The starting design is an antibody Fv that sits against a strand and the C-terminal end of a nuclease from Shewanella. All structures and effects described here are computed predictions, not measurements, and real binding may differ.

Target: MSDAVWYLYMIRCRQGQLYTGITTDIARRFKEHQTGGAKAAKYLKGKGPLKLCYQEQVGNHSAALKREIVVKKLNKNAKLALIQSDAS

Starting design: VH: QVQLVQSGAEVKKPGASVKVSCKASGYTFTDYNIHWVRQAPGQGLEWVGWILIKYGSIFYAQKFRGRVTMTRDTSISTAYMELSRLRSDDTAVYYCARLPRKRKTKKKQEAPWGRGTLVTVSS VL: QAVLTQPPSVSGAPGQRVTISCTGSSSNSGVGYYVHWYQQLPGTAPKLLIYENNKRASGVPDRFSGSKSGTSASLAITGLQAEDEADYYCQSRVTNSSARVFGGGTQLTVL

Predicted complex (target, then binder):
Amino acid sequence: MSDAVWYLYMIRCRQGQLYTGITTDIARRFKEHQTGGAKAAKYLKGKGPLKLCYQEQVGNHSAALKREIVVKKLNKNAKLALIQSDAS
Amino acid sequence: QVQLVQSGAEVKKPGASVKVSCKASGYTFTDYNIHWVRQAPGQGLEWVGWILIKYGSIFYAQKFRGRVTMTRDTSISTAYMELSRLRSDDTAVYYCARLPRKRKTKKKQEAPWGRGTLVTVSS
Amino acid sequence: QAVLTQPPSVSGAPGQRVTISCTGSSSNSGVGYYVHWYQQLPGTAPKLLIYENNKRASGVPDRFSGSKSGTSASLAITGLQAEDEADYYCQSRVTNSSARVFGGGTQLTVL
């Protein structure tokens, strides 16, 4: 069977902060963040409501880690440009 | 005038690959996504995926994951879609298009489509 | 897979009004997002007709209109003309996904 495909995603917090992550299952991971338990990212706790505002398919885990680094270093305007490109 | 000009028709055997090109003109290529949509003979439209031209980010329909690769060359304003391990039910016209997106503008949306590239897969 | 349901065909006489529905069929169908409409004349590529539920694309006559209510969207064509004979597709976004989905298409016949 093929290896799992990794995705990069961004979440917008209540106050407009942006969080970037990677996962093989966006629906599961986003639900974990929304729930706010032990599996949720510390950064996101208490910052709801959360909105999943961007996602892209990357590939294997190594590619996703590299892509995550690149996206996290983008300034806010560049991150907003990614989000807007997928908006509709 | 905003245009998307696609490469010509292709005939392929099962198991081969095809790479369709889509050259953009009349707008800033890096400002938009390119979507790929296919239409089998006598059938409806089927979305294949998008590529965000500025960054090269992609999102593919699950049906095509593992067989489709979308790329671009910004120096010649051209997007590409490659489909591998072709089978007879991949026979279709393949379109590149800009699809509508939310924008902060009063200008009417331009959403050009290429004229399509017929890919025929037969033994 | 997300599905947008359209009637397979509709017909009308010249000068009449016809409507084409577009309905989401599952929790991950896209009618909760903006709906766009495309016209495909025989042997040609699709052309954007209506975007963001009810906005006409450039060059589209005002006899074409769109609306959306709840889980349904509708394309209305008034003053039906022979050149309106075409296939019509709705399109939206899959819930919590970047995937797009087209309706199955509606063949409009002008009698």

H: and L: mark the binder's heavy and light chains, each numbered sequentially, and unprefixed residues belong to the target. CDR-H2 runs along the strand from Tyr54 to Gln57, while CDR-H3 meets Gln84 and Ala87. From CDR-L3, L:Arg100 forms a salt bridge with Asp86.

How does changing H:Ser57 to Val affect the bound state? Its predicted stability is about the same, so Ser stays. The hydroxyl's loss removes hydrogen bonds to Tyr54, Glu56 and Arg67, but the pose shifts and Val rests against Leu74 and Leu82. Hydrophobic contact may compensate for the missing bonds.

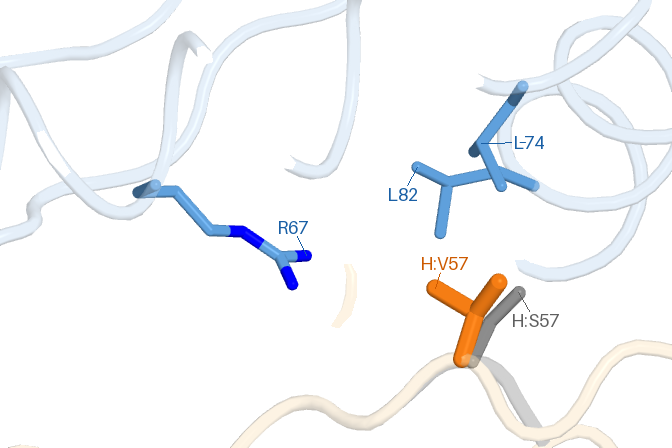
H:Ser57 (gray) to Val (orange) with target Arg67, Leu74 and Leu82 (blue), the old binder overlaid on the new pose. In every panel, a dashed line is a polar contact in that particular model; the discussion ignores those that don't recur across predictions.

Is a mutant with H:Asn33 to Tyr and H:Ile58 to Thr likely to gain or lose affinity? It is predicted to lose affinity. Originally, Asn bonds to the Ser85 backbone and Ile lies against Gln57, paired backbone to backbone. The mutant cannot be placed reliably, and neither substitution can be blamed alone.

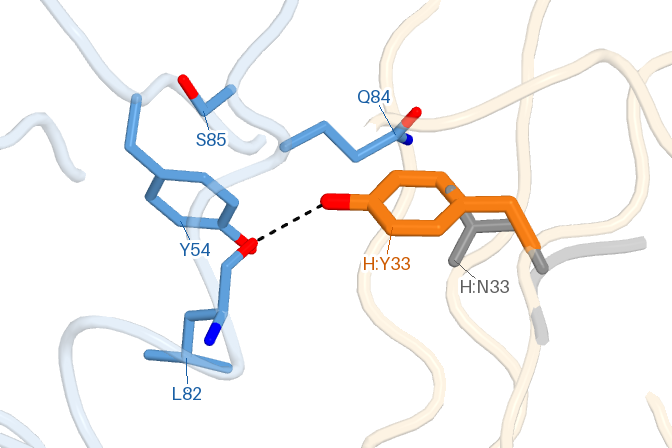
H:Asn33 to Tyr, with Tyr54, Leu82, Gln84 and Ser85.

Does H:Phe59 to Lys make this a weaker binder? Yes, it is predicted to be far weaker. The ring covers Tyr7, Gln55 and Glu56. The mutant's pose is uncertain, but a flexible, charged chain probably cannot replace that broad surface.

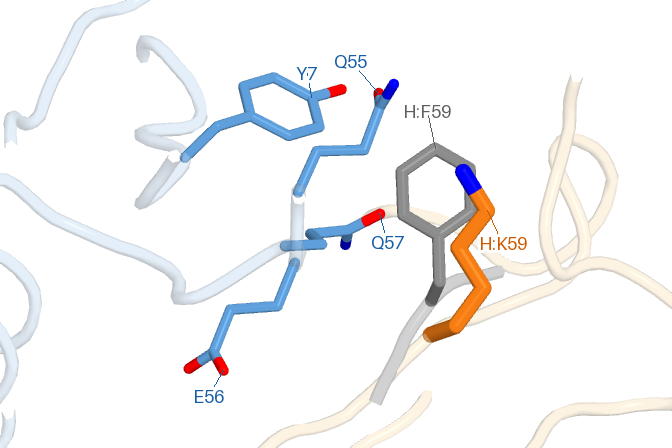
H:Phe59 to Lys, with Tyr7, Gln55, Glu56 and Gln57.

Would swapping L:Ser98 to Asp be an upgrade for binding? No, a large predicted downgrade, with no dependable pose. This CDR-L3 serine fits against Gln55 and hydrogen-bonds to Asp86, which would probably repel another carboxylate.

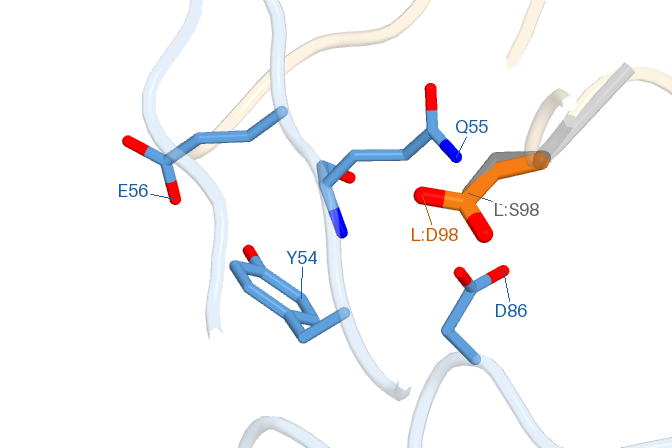
L:Ser98 to Asp, overlaid on the earlier pose, with Tyr54, Gln55, Glu56 and Asp86.

What does H:Trp50 to Asp do to binding strength? Predicted strength decreases. In CDR-H2, Trp only grazes Tyr54, Gln55, Glu56 and Asp86. The mutant's placement is unresolved, but Asp may leave a gap and bring negative charge near two acids.

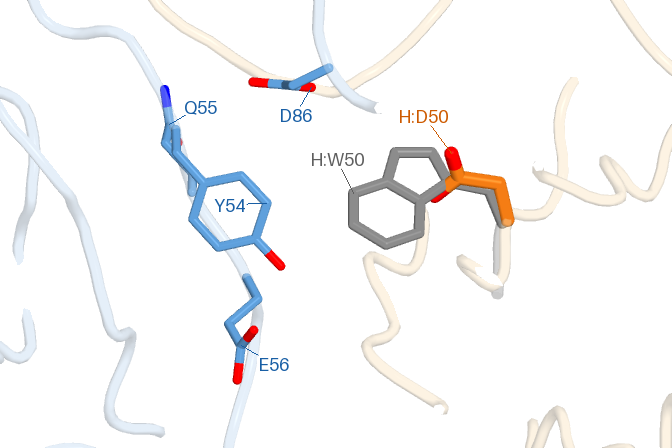
H:Trp50 to Asp, with Tyr54, Gln55, Glu56 and Asp86.

With L:Tyr33 changed to Asn, would the binder hold on more firmly? No, it is expected to hold about as firmly as before. This CDR-L1 ring merely brushes Ser88 and Asn makes no lasting contact, so little seems to be lost.

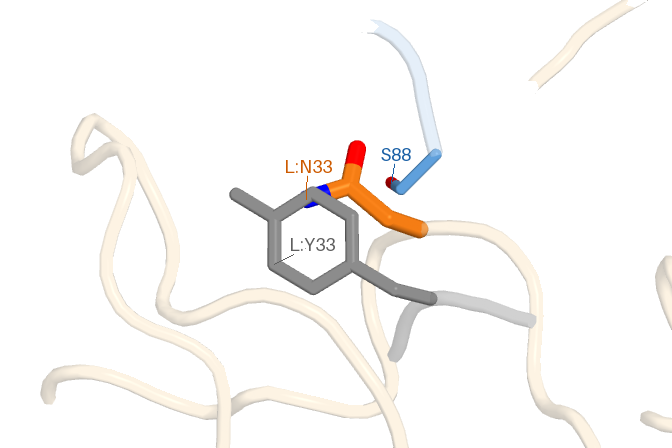
L:Tyr33 to Asn, with Ser88.

How would you characterise the effect of H:Lys102 to Gln on the bound state? Modelled stability is essentially unaltered, and the starting design remains the best design so far. Backbone hydrogen bonds to Gln84 and Ala87 give way to faint contact with Ala87 and Ser88. The contacts do not explain why this costs so little.

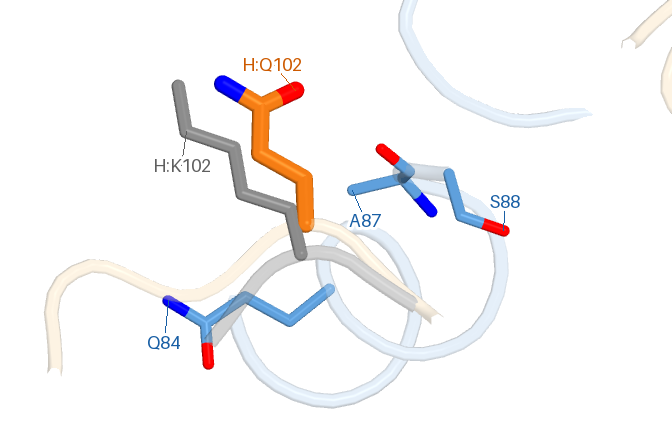
H:Lys102 to Gln, with Gln84, Ala87 and Ser88.

Is H:Asn33 to Phe likely to raise or lower affinity? A large gain is predicted, making this the best design so far. In CDR-H1, a hydrogen bond to the Ser85 backbone is exchanged for ring packing against Gln84. The pose shifts, bringing H:Trp50 onto Tyr54 and L:Tyr34 onto Asp86, while H:Lys102 and L:Ser98 lose bonds to Gln84 and Asp86 respectively. The new seating may explain the gain. The earlier Tyr also supplied a ring, so its hydroxyl or the accompanying H:Thr58 may have been the obstacle.

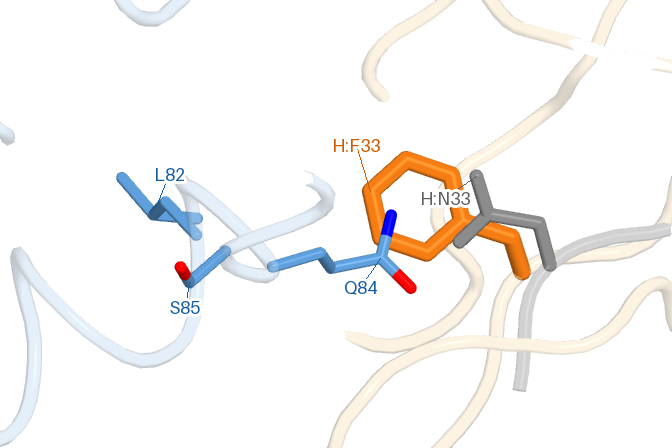
H:Asn33 to Phe, with Leu82, Gln84 and Ser85.

Does H:Arg103 to Glu weaken the binder? It is predicted to be roughly equivalent, and Arg stays. Neither side chain at this CDR-H3 position engages the target consistently.

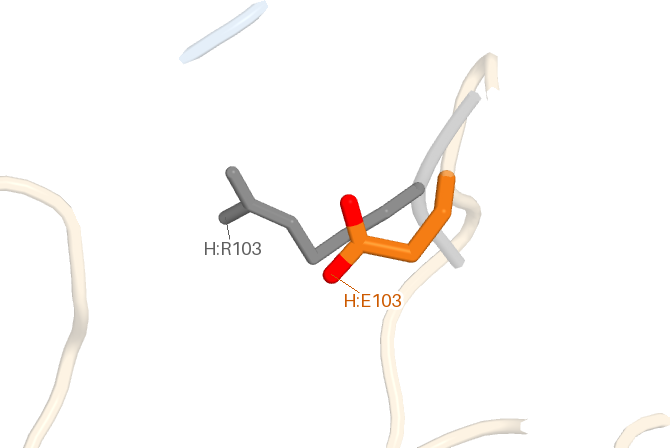
H:Arg103 to Glu, with no target residue close enough to draw.

Suppose we change L:Ser97 to Tyr: would that be an upgrade? No, a predicted downgrade. Ser lightly touches Gln55, and Tyr adds only glancing contact with Asp25, Ile26 and Ala27. Meanwhile L:Arg93 loses its bond to the Cys53 backbone and L:Asn96 leaves Leu52, suggesting that the bulky ring disturbs CDR-L3.

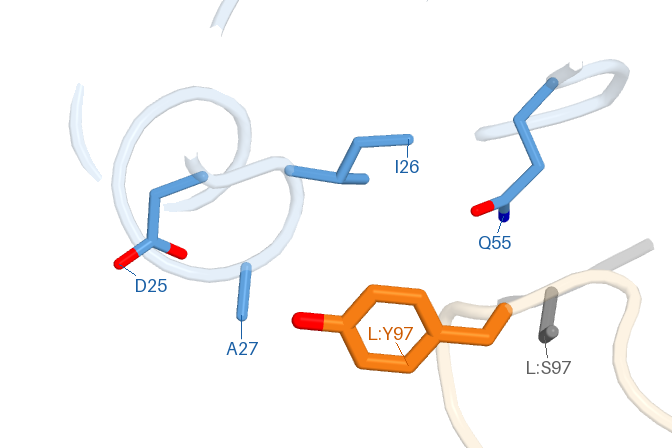
L:Ser97 to Tyr, with Asp25, Ile26, Ala27 and Gln55.

What is the impact of H:Arg103 to Glu together with L:Tyr33 to Glu? Predicted binding strength increases greatly, and both join the best design so far. H:Glu103 hydrogen-bonds to Gln84, where Arg had no stable partner. L:Glu33 trades light contact with Leu52, Asp86 and Ala87 for a loose approach to Lys51, whose charge may attract it. The pose moves, taking H:Phe33 from Gln84 to Ser85 and Asp86, H:Arg101 onto Ser85, and L:Tyr34 off Asp86. Since H:Glu103 alone changes little, L:Glu33 appears necessary, though it may depend on its partner.

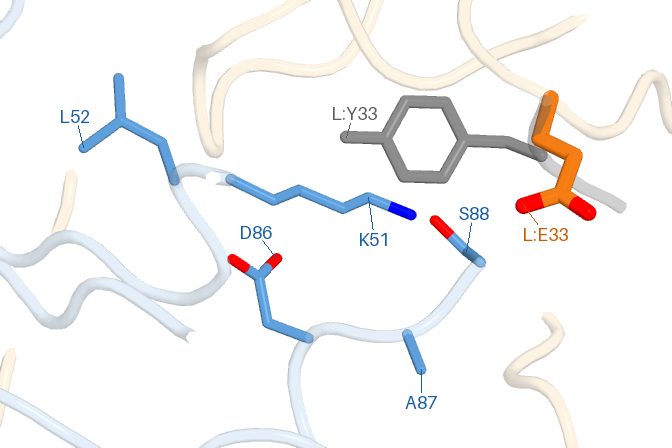
L:Tyr33 to Glu, with Lys51, Leu52, Asp86, Ala87 and Ser88.

Would L:Val31 to Gly give a firmer hold? No, the modelled hold is much the same, so Val stays. Neither residue makes sustained contact with the target from this part of CDR-L1.

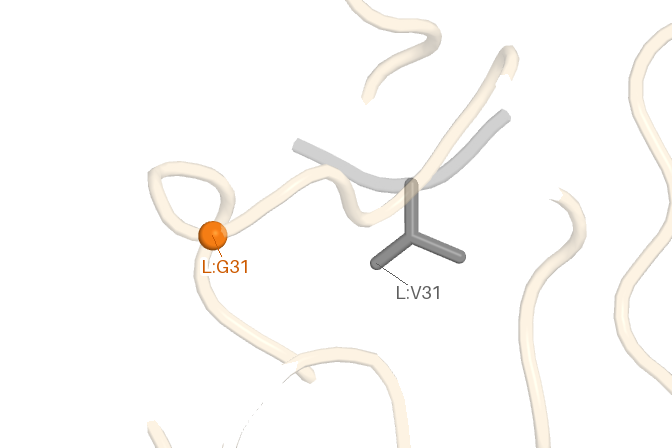
L:Val31 to Gly, the old binder overlaid on the new pose, with no target residue close enough to draw.

How does the bound state respond to H:Pro100 to Leu plus L:Arg93 to Gln? It is predicted to be destabilised. Leu gains a backbone bond to Ser88, which Pro only skims, but Gln gives up Arg's salt bridge and hydrogen bond with Asp86. CDR-H3 also loses contacts with Gln84 and Ser85. The missing charge pair is a plausible cause, although the substitutions are not tested separately.

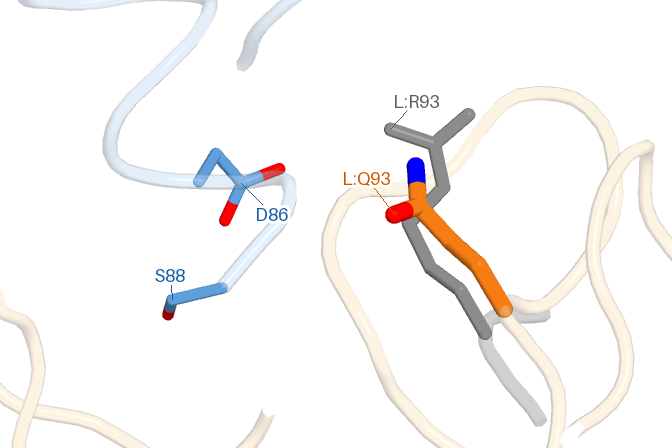
L:Arg93 to Gln, with Asp86 and Ser88.

Is a mutant carrying H:Lys102 to Arg and L:Asn96 to Ser likely to gain or lose affinity? A loss is expected. Arg keeps the backbone bond to Gln84 but loses Ala87 and approaches the similarly charged Lys51. Ser keeps the backbone bond to Gln55 but no longer rests on Leu52. Either repulsion or lost contact could be responsible.

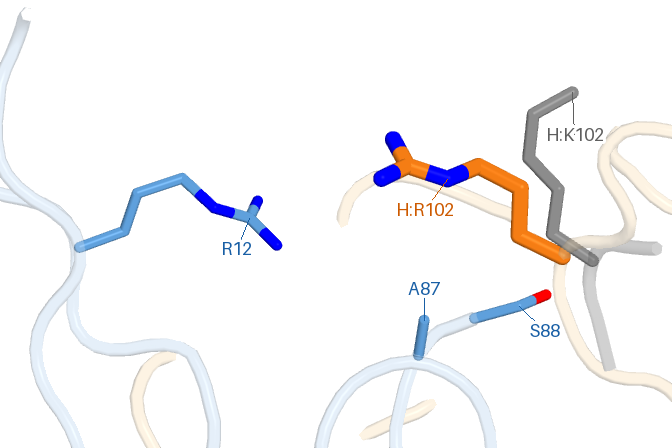
H:Lys102 to Arg, with Arg12, Ala87 and Ser88.

Might L:Ser98 to Thr make a weaker binder? Yes, a far weaker one in the prediction. Thr retains the Gln55 contacts and reaches Tyr54, but loses the bond to Asp86, while CDR-H3 loses bonds to Gln84 and Ala87. Together with the Asp result, this suggests a site too tight for even an extra methyl group.

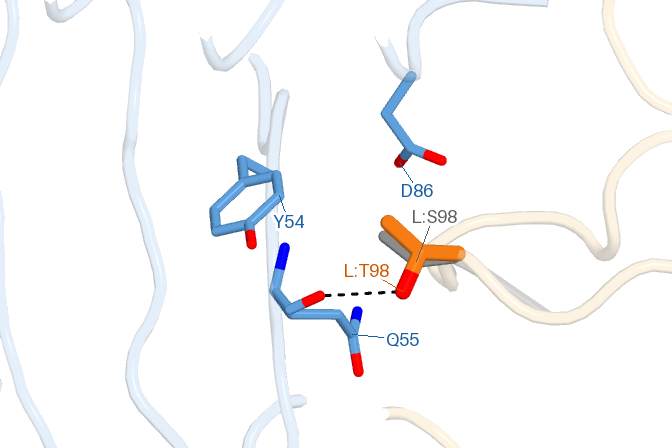
L:Ser98 to Thr, with Tyr54, Gln55 and Asp86.

Would changing L:Tyr34 to Asp be an upgrade? Yes, a predicted upgrade, and it is kept. In CDR-L1, ring packing against Ser88 becomes a hydrogen bond, which may better suit that small polar residue. The gain comes even though L:Arg93 now lies near the positive Lys51.

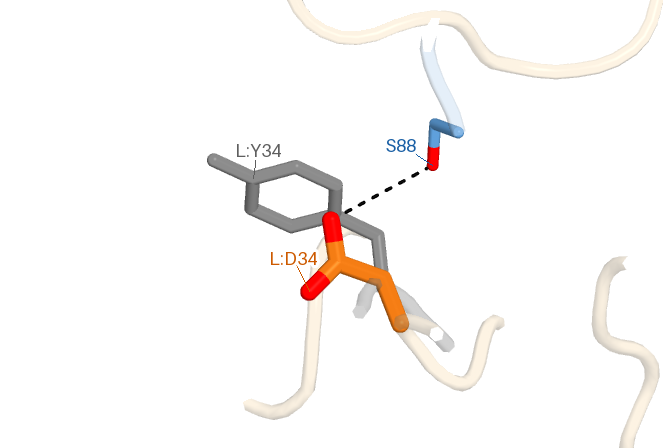
L:Tyr34 to Asp, with Ser88.

The best design overall combines H:Asn33 to Phe, H:Arg103 to Glu, L:Tyr33 to Glu and L:Tyr34 to Asp. Its interface is confidently modelled, and it is predicted to bind far better than the start.

Final design: VH: QVQLVQSGAEVKKPGASVKVSCKASGYTFTDYFIHWVRQAPGQGLEWVGWILIKYGSIFYAQKFRGRVTMTRDTSISTAYMELSRLRSDDTAVYYCARLPRKEKTKKKQEAPWGRGTLVTVSS VL: QAVLTQPPSVSGAPGQRVTISCTGSSSNSGVGEDVHWYQQLPGTAPKLLIYENNKRASGVPDRFSGSKSGTSASLAITGLQAEDEADYYCQSRVTNSSARVFGGGTQLTVL

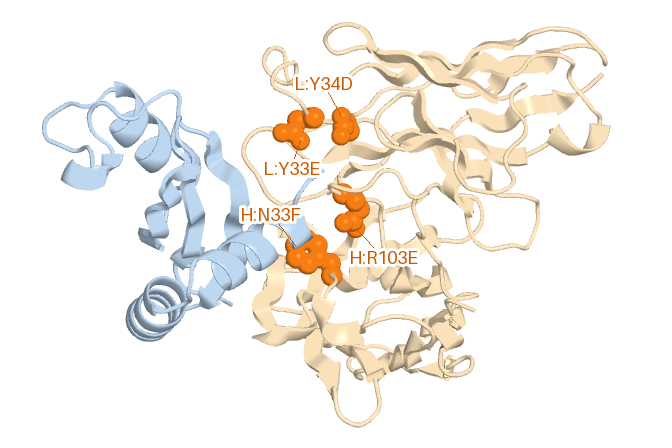
The final complex, with the target pale blue, the binder pale orange and side chains that differ from the start as orange spheres.

For this target, the predictions favor aromatic packing along the strand, with H:Phe59 over Tyr7 and Gln55 to Gln57 and H:Trp50 on Tyr54 and Glu56, beside the backbone pairing of H:Ile58. At the C-terminal end they favor H:Phe33 against Ser85 and Asp86, surrounded by polar partners: positive L:Arg93 and L:Arg100 and small L:Ser98 for Asp86, L:Asp34 for Ser88, and H:Glu103 for Gln84 when L:Glu33 accompanies it. H:Ser57 tolerates Val, and L:Val31 tolerates Gly. The predictions disfavor putting charged residues in place of the strand-facing rings, enlarging L:Ser97 or L:Ser98 and, less certainly, removing a salt bridge to Asp86.